The target is a transcriptional repressor from Candidatus Saccharibacteria.

Target sequence: MNDTLRTLETILRKHQLHITKPRRTVFTALYDQPPCYVSELIRATTPSINRVSVYRTVELFERLGIVHVVPVGWKHKIELSDTFSKHHHHATCRQCGRVIDLPENHTLERLIASIAAEYHIHSPSHILEIQGICTRCAQTKKS

Starting binder sequence: MNIERRVDLPDGSSLLVRPDPDADDIIVVRWRPADGGPIVTGHVGFGESGNVWRDMDDVEVSDESRAIAADMIAAARDMHAEVRARLRRAAQ

Backbone model:
Amino acid sequence: MNDTLRTLETILRKHQLHITKPRRTVFTALYDQPPCYVSELIRATTPSINRVSVYRTVELFERLGIVHVVPVGWKHKIELSDTFSKHHHHATCRQCGRVIDLPENHTLERLIASIAAEYHIHSPSHILEIQGICTRCAQTKKS
Amino acid sequence: MNIERRVDLPDGSSLLVRPDPDADDIIVVRWRPADGGPIVTGHVGFGESGNVWRDMDDVEVSDESRAIAADMIAAARDMHAEVRARLRRAAQ
């Protein structure tokens, strides 16, 4: 936690910002947690901070690359970006909304890094999502 | 800002759309199904970065709910545009 908070502070300071109560509260609520809906985050953090502060903080964090969106069909969950966690990628079922954590893949990471370098993208980050129909839903639909 | 709109949908359901009372860039949309089923509440944010994010109550992801979500987002976008227009007039 302390090392990740220093990383958060470094990112915020780079953008002429600092840790505030809403920013610390939202970051802490997301730390070491599976992807969650913003409504769940609001329930976990009120009344300590209000709903608008949660929305503002999530928007800021998304803009700065601190969080990213995990699509679950047409719904969206959020989680801390790869900067604050091991490289986690997700697959989602469009039918039932199940989220499957994908294992780390070093070959994929190297390819993504090389593409970013080729196009001169500095401090790159990425989101990997695979959307499809899970085995359970595919078997139900086929029958 | 204290504006509210009702949008009637072809399937007999309806949307109730308004800005969040504490933030004019967050739009609250409530979907009332025609059959009297549970109301779905969504929040659609139009933040400074231009990103559009959405948060909907617990509802199963399906092709049917995808269509409703699309209607909710479209209605929220129209409301946000109206909110922006009113704020511009007030700033004159």

Every structure and outcome here is a computer prediction rather than a laboratory measurement.

## Mutant 1

Does predicted binding get worse or better with the binder mutations D25N/D55L? Worse, most likely. In the starting design, which remains the baseline, loop residue Asp25 forms a salt bridge with target Arg56, and Asp55 on strand 5 hydrogen-bonds to target Ser39. The mutant cannot be placed reliably on the target, perhaps because Asn lacks the charge and Leu the polar group.

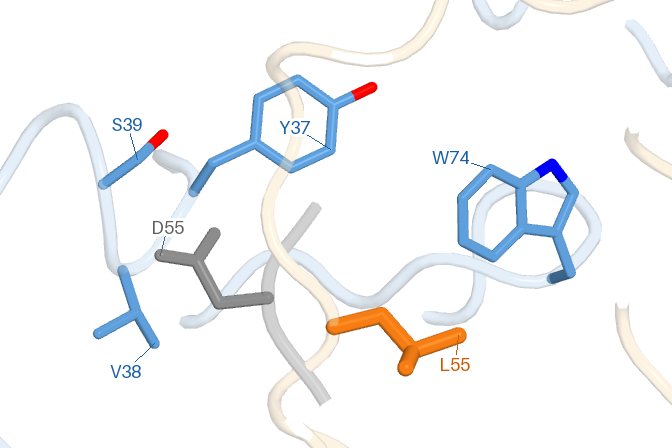
D55L near target Ser39 and Trp74, with the old side chain gray, the new one orange and target residues blue. The close-ups each come from a single predicted structure, whose polar contacts are dashed; a bond that most other predictions lack is treated as absent in the text.

## Mutant 2

How is predicted binding affected by W53Y/R66F? Negatively. In the baseline, Trp53 on strand 5 rests against target Tyr55, and Arg66 on helix 1 against target Trp74. The mutant has no dependable docked structure, so contacts cannot show which mutation is responsible.

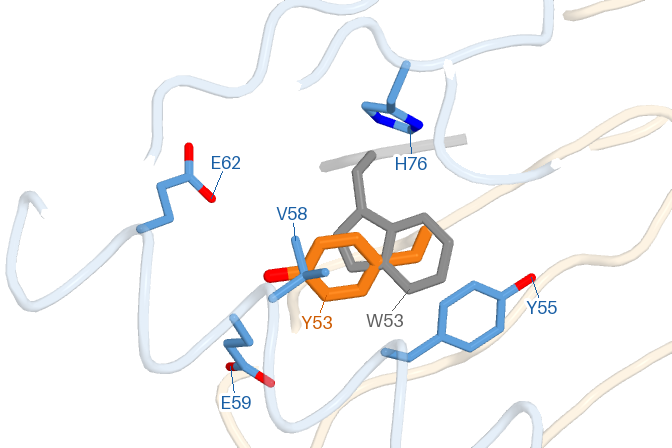
W53Y with target Tyr55, Val58, Glu59, Glu62 and His76.

## Mutant 3

Does D20P/E48I improve complementarity at the interface? No, modelled binding worsens. Both positions lie in binder loops, where Asp20 grazes target Val52 and Glu48 makes a backbone hydrogen bond with target Glu59. Proline and isoleucine might reshape these loops, but the mutant's placement is too uncertain to tell.

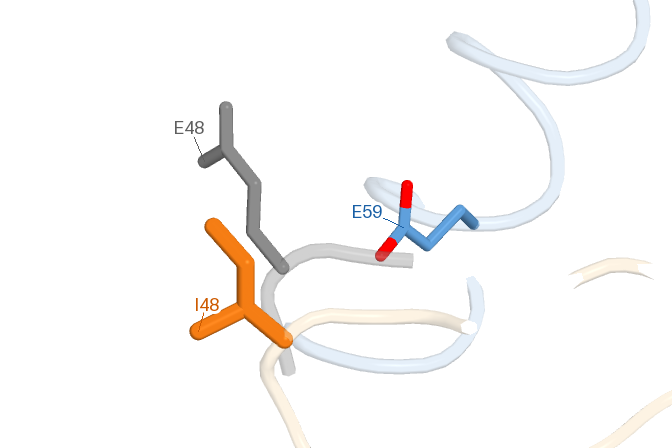
E48I near target Glu59, with the mutant laid onto the baseline's pose.

## Mutant 4

Does G45F/R66N tend to improve or spoil binding? It is predicted to improve it, and becomes the baseline. Gly45 on strand 4 has no lasting target contact, whereas Phe45 lies against target Tyr55, Arg56 and Glu59. Asn66 keeps arginine's contact with target Trp74 and adds a hydrogen bond to its backbone. The ring plausibly covers unused helix surface, though either mutation could contribute.

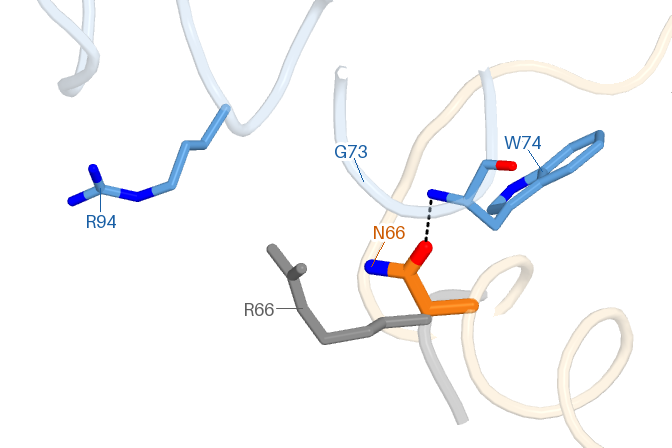
R66N beside target Gly73 and Trp74.

## Mutant 5

Does F45R improve binding to the target? No, it makes predicted binding worse. Arg45 still meets target Tyr55 and forms a salt bridge with Glu59, but brings positive charge close to target Arg56, which loses its bridge to binder Asp25. With opposite charges side by side, this patch seems to suit a neutral ring better.

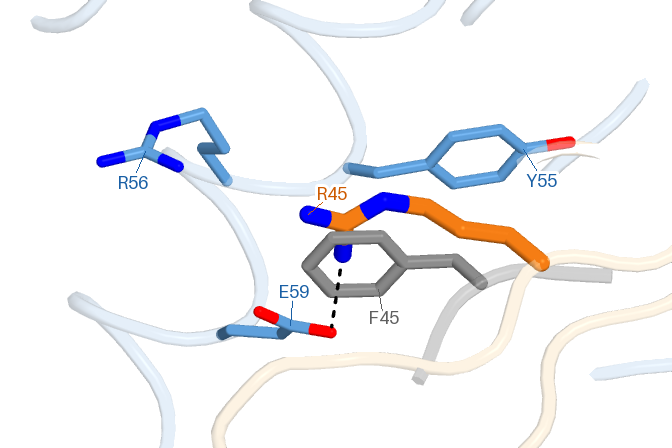
F45R with target Tyr55, Arg56 and Glu59.

## Mutant 6

Is binding expected to get worse or better with N66S? Most likely neither, so Asn66 stays. The shorter serine only brushes target Trp74, giving up asparagine's packing and hydrogen bond. Those contacts appear dispensable, which suggests that Phe45 supplies much of the gain in mutant 4.

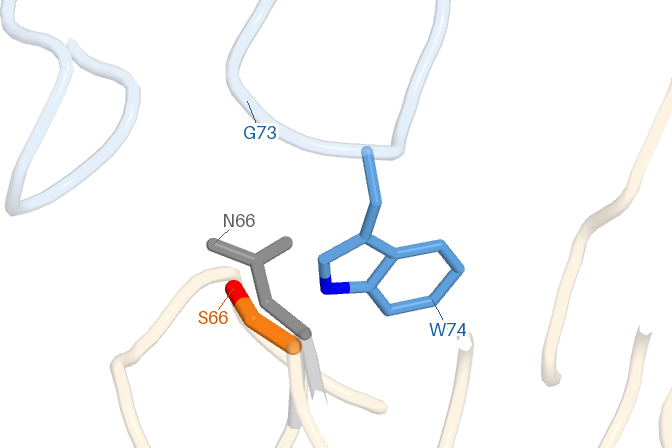
N66S beside target Gly73 and Trp74.

## Mutant 7

How is computed binding affected by W53Y alone? Positively, and Tyr53 joins the baseline. Trp53 touches target Tyr55, Val58, Val69, His76 and Ile78. Tyrosine keeps the first two, meets target Glu59 and hydrogen-bonds to Glu62, while binder Ser49 and Asn51 also settle against Glu59. A smaller side chain may let this region seat better. The loss in mutant 2 could therefore reflect R66F or the different background.

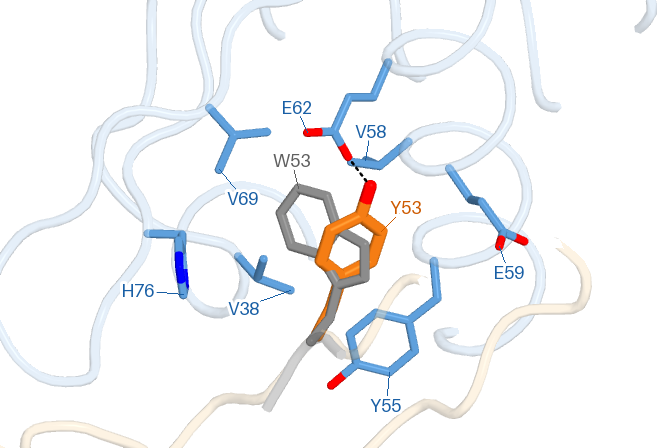
W53Y among target Tyr55, Val58, Glu59, Glu62, Val69 and His76.

## Mutant 8

Does R54I improve the fit to the target? Yes, predicted binding improves, and the mutation is carried forward. Arg54 on strand 5 hydrogen-bonds to the backbone of target Trp74, whereas Ile54 packs against that residue. A branched, nonpolar side chain is probably a better neighbor for the indole ring than a flexible, charged one.

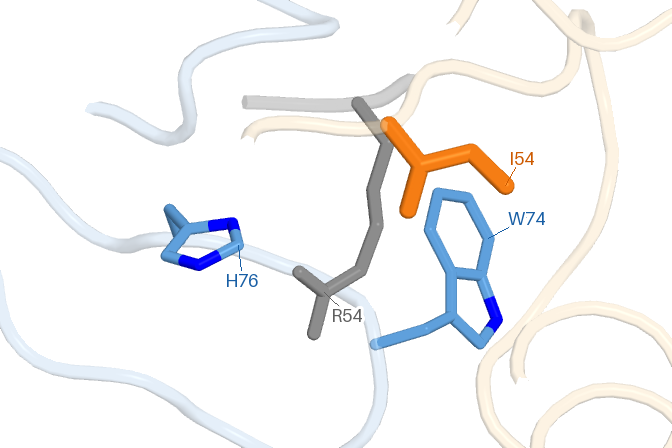
R54I with target Trp74 and His76.

## Mutant 9

Does F45E tend to improve or spoil binding? It spoils predicted binding severely. Glu45 retains only phenylalanine's packing against target Tyr55 and puts negative charge near target Glu59. Binder Ser49 and Asn51 lose their packing there, and Asp25 its bridge to target Arg56. Repulsion probably compounds the loss of the ring.

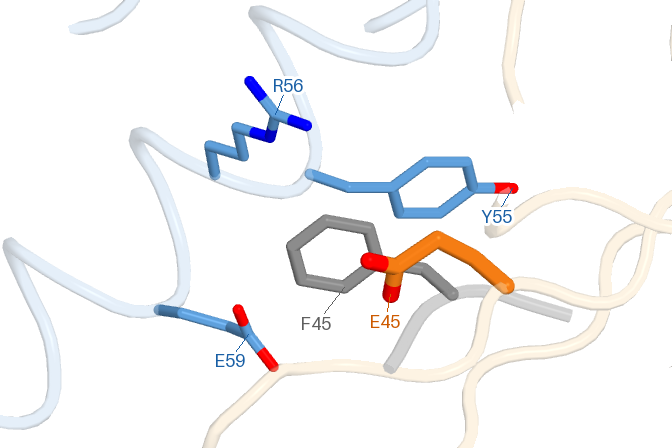
F45E with target Tyr55, Arg56 and Glu59.

## Mutant 10

Does H43L/F45R improve binding? No, it makes modelled binding far worse. On strand 4, Leu43 leans on target Arg51 as histidine does. Arg45 pairs with target Glu59 but gives up the ring's packing against Arg56 and Glu59. Mutant 5 makes F45R the likelier cause, though H43L may add to the cost.

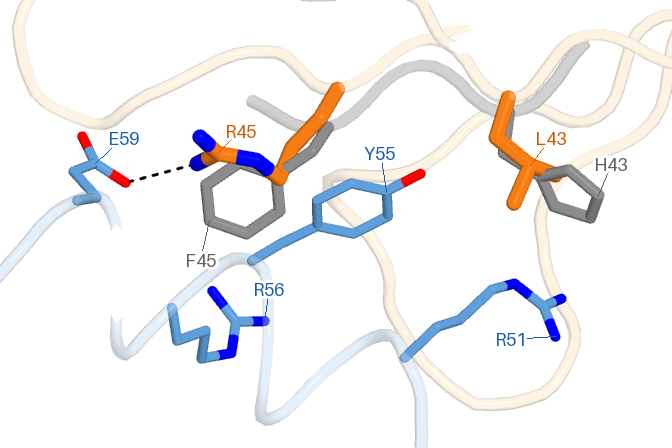
H43L/F45R with target Arg51, Tyr55, Arg56 and Glu59.

## Mutant 11

Does predicted binding get worse or better with F45R alone on the present baseline? Much worse, most likely. Arg45 again bridges to target Glu59 while sitting near the like charge of Arg56, and binder Ser49 and Asn51 no longer pack against Glu59. Replacing the ring is thus enough for a large drop without H43L.

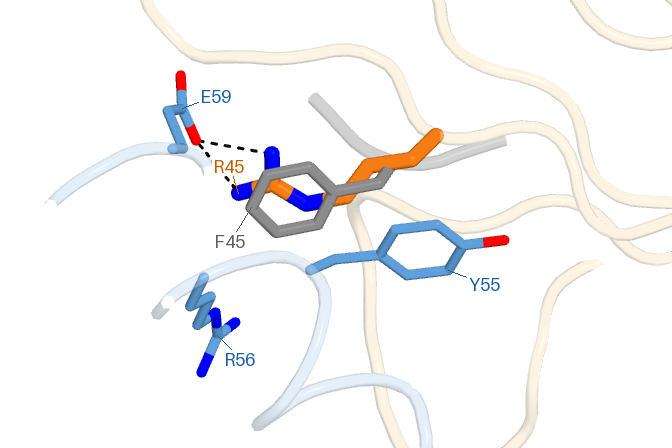
F45R beside target Tyr55, Arg56 and Glu59.

## Mutant 12

How is predicted binding affected by I39T/F45R? Very negatively. Neither Ile nor Thr at binder loop position 39 keeps contact with the target. Arg45 repeats its mix of attraction and repulsion, and binder Tyr53 loses its hydrogen bond to target Glu62. F45R probably explains the result, with no apparent rescue from I39T.

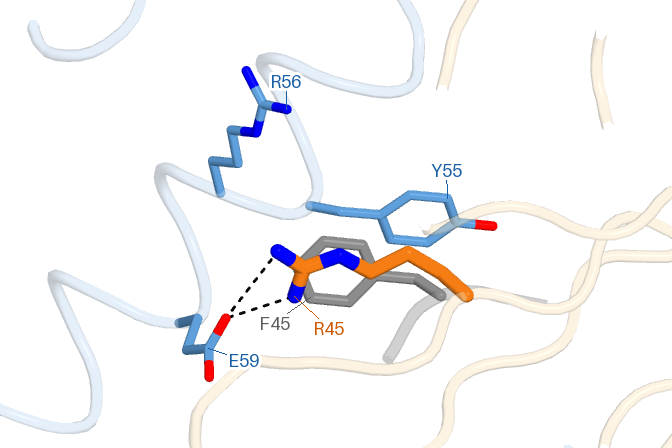
F45R near target Tyr55, Arg56 and Glu59.

## Mutant 13

Does H43D/D55N improve complementarity at the interface? Yes, computed binding improves, and both mutations enter the baseline. His43 simply rests on target Arg51, while Asp43 adds a salt bridge to it and both touches and hydrogen-bonds to target Tyr55. Binder Asn55 gives up aspartate's bridge to Arg51 but extends its packing from target Ser39 to Val38 and Tyr55. Binder Asp20 now pairs with Arg51 too. The negative charge may be better placed, though the two mutations' effects cannot be separated.

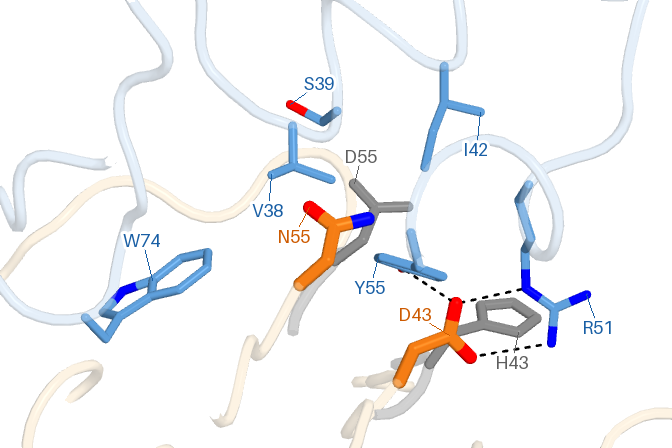
H43D/D55N among target Val38, Ser39, Arg51 and Tyr55.

## Mutant 14

Does D43F/F45Y tend to improve or spoil binding? It is expected to spoil it badly. Phe43 still touches target Arg51 but loses the salt bridge and the hydrogen bond to target Tyr55, and binder Asp20 loses its bridge as well. Tyr45 trades packing against target Glu59 for a hydrogen bond. Dismantling the network around Arg51 is a plausible cause, but the added hydroxyl may also cost something.

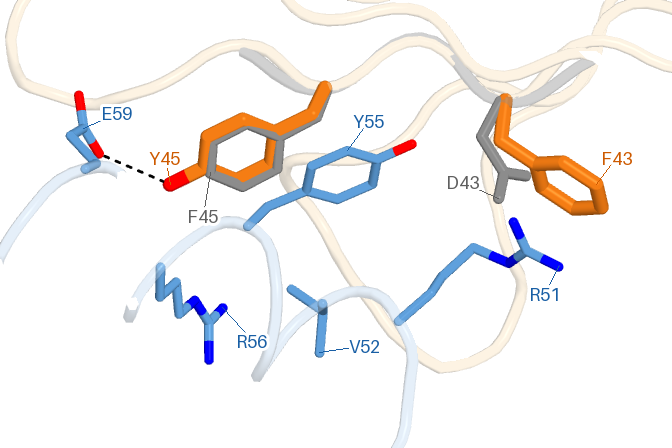
D43F/F45Y with target Arg51, Tyr55, Arg56 and Glu59, the old binder laid onto the new pose.

## Mutant 15

Does G47R improve binding to the target? No, it weakens predicted binding. Gly47 on strand 4 hardly reaches target Glu59, while Arg47 lies against it and pairs with target Glu62. However, binder Glu48, Ser49 and Asn51 lose polar links to target Arg63, Glu59 and Glu62, respectively. The new salt bridge seems to displace more than it supplies.

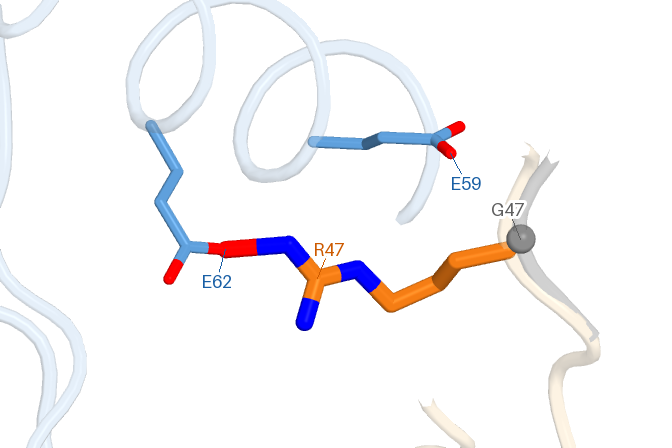
G47R with target Glu59 and Glu62, the old binder laid onto the new pose.

## Mutant 16

Does modelled binding get worse or better with A23E/N51Y? Worse, most likely. Loop residue 23 touches target Val52 either way. On strand 5, Tyr51 keeps asparagine's hydrogen bond to target Glu62 and adds packing against Glu59 and Glu62. Its bulk may crowd its neighbors, since binder Ser49 and Tyr53 lose contacts with Glu59, but A23E could share the blame.

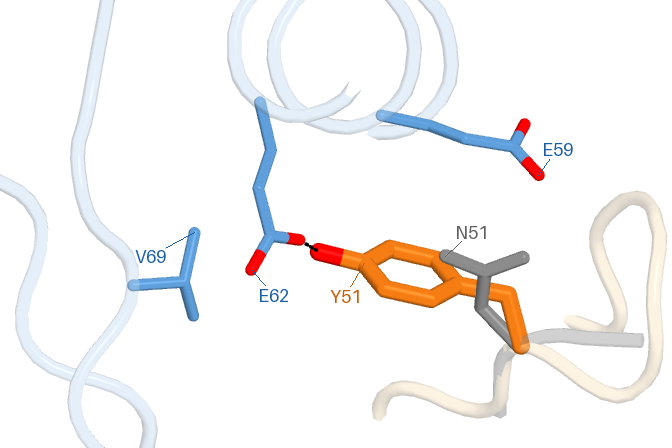
N51Y with target Glu59, Glu62 and Val69, the old binder laid onto the new pose.

## Mutant 17

How is predicted binding affected by V52Y? It isn't, really, and the binder keeps Val52. Either side chain at this strand 5 position only skims target His76, so the ring apparently finds little extra surface to cover.

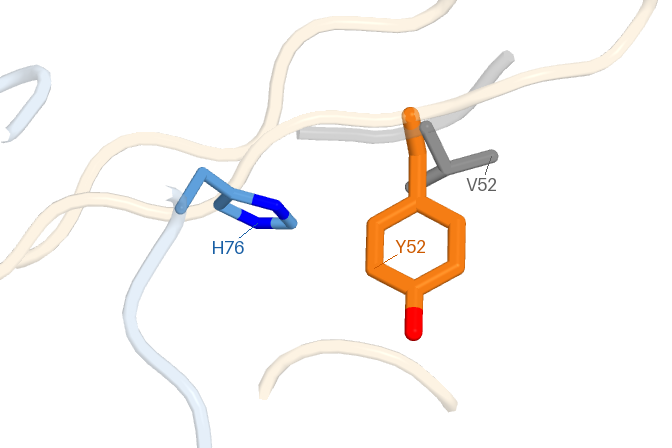
V52Y near target His76.

## Mutant 18

Does D25S/F45I improve the fit to the target? No, predicted binding worsens. Ser25 loses aspartate's salt bridge to target Arg56, and Ile45 reaches target Tyr55 without spanning Arg56 and Glu59 as phenylalanine does. Both mutations withdraw contact from Arg56, and either could account for the decline.

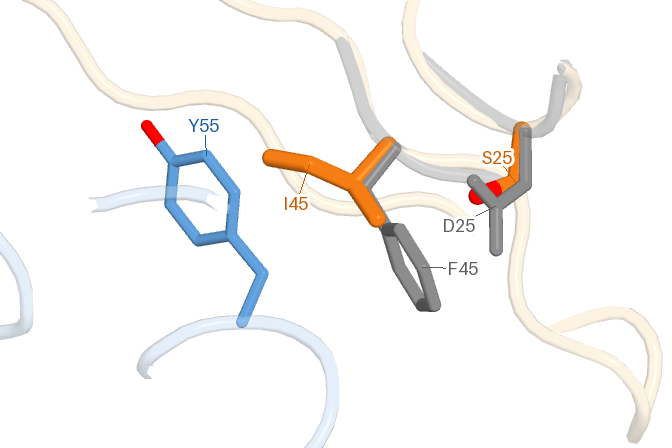
D25S/F45I with target Tyr55, the old binder laid onto the new pose.

## Mutant 19

Does Y53L improve binding? No, it is predicted to be roughly neutral, so Tyr53 stays. Leucine keeps contact with target Val58 and His76, but not with Glu59 or Val69, and cannot hydrogen-bond to Glu62. Tyrosine's advantage over tryptophan may therefore owe more to size than to its hydroxyl.

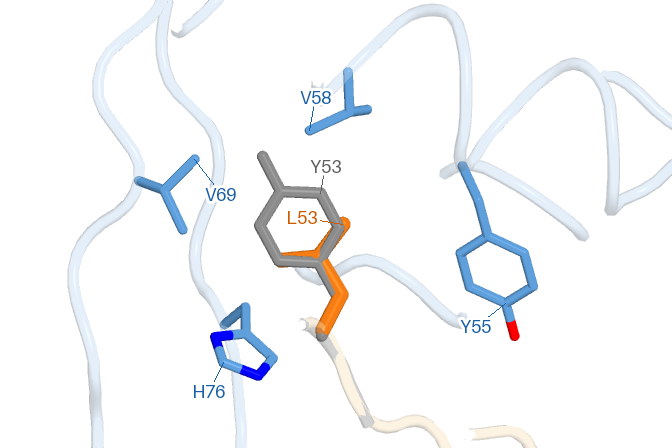
Y53L with target Tyr55, Val58, Val69 and His76, the old binder laid onto the new pose.

## What the target wants

The best design is mutant 13, which carries H43D/G45F/W53Y/R54I/D55N/R66N and is predicted to bind far better than the start.

Its sequence: MNIERRVDLPDGSSLLVRPDPDADDIIVVRWRPADGGPIVTGDVFFGESGNVYINMDDVEVSDESNAIAADMIAAARDMHAEVRARLRRAAQ

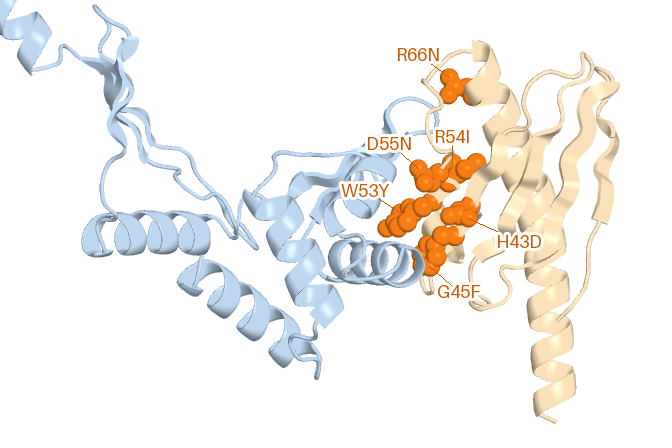
The whole final complex, with the target pale blue, the binder pale orange and side chains that differ from the start as orange spheres.

Most clearly, the predictions favor phenylalanine at binder position 45, lying across Tyr55, Arg56 and Glu59 on the target's helix. They also favor Asp43 together with Asn55, in an arrangement where binder Asp20 and Asp43 meet target Arg51, Asp25 meets target Arg56, and Glu48 meets target Arg63.

Binder position 53 does better with tyrosine or leucine than with tryptophan against target Val58 and His76. Target Trp74 appears to prefer nonpolar company, with Ile54 joining binder Met56, Val59, Val61 and Ala69. Binder position 66 accepts Asn or Ser, and position 52 accepts Val or Tyr.

The predictions argue against either charge at binder position 45, and against arginine at 47, which disturbs the polar contacts around target Glu59, Glu62 and Arg63. More tentatively, because the evidence comes from paired mutations, they also disfavor a bulky residue at 51 and the removal of the acids at 25 and 43.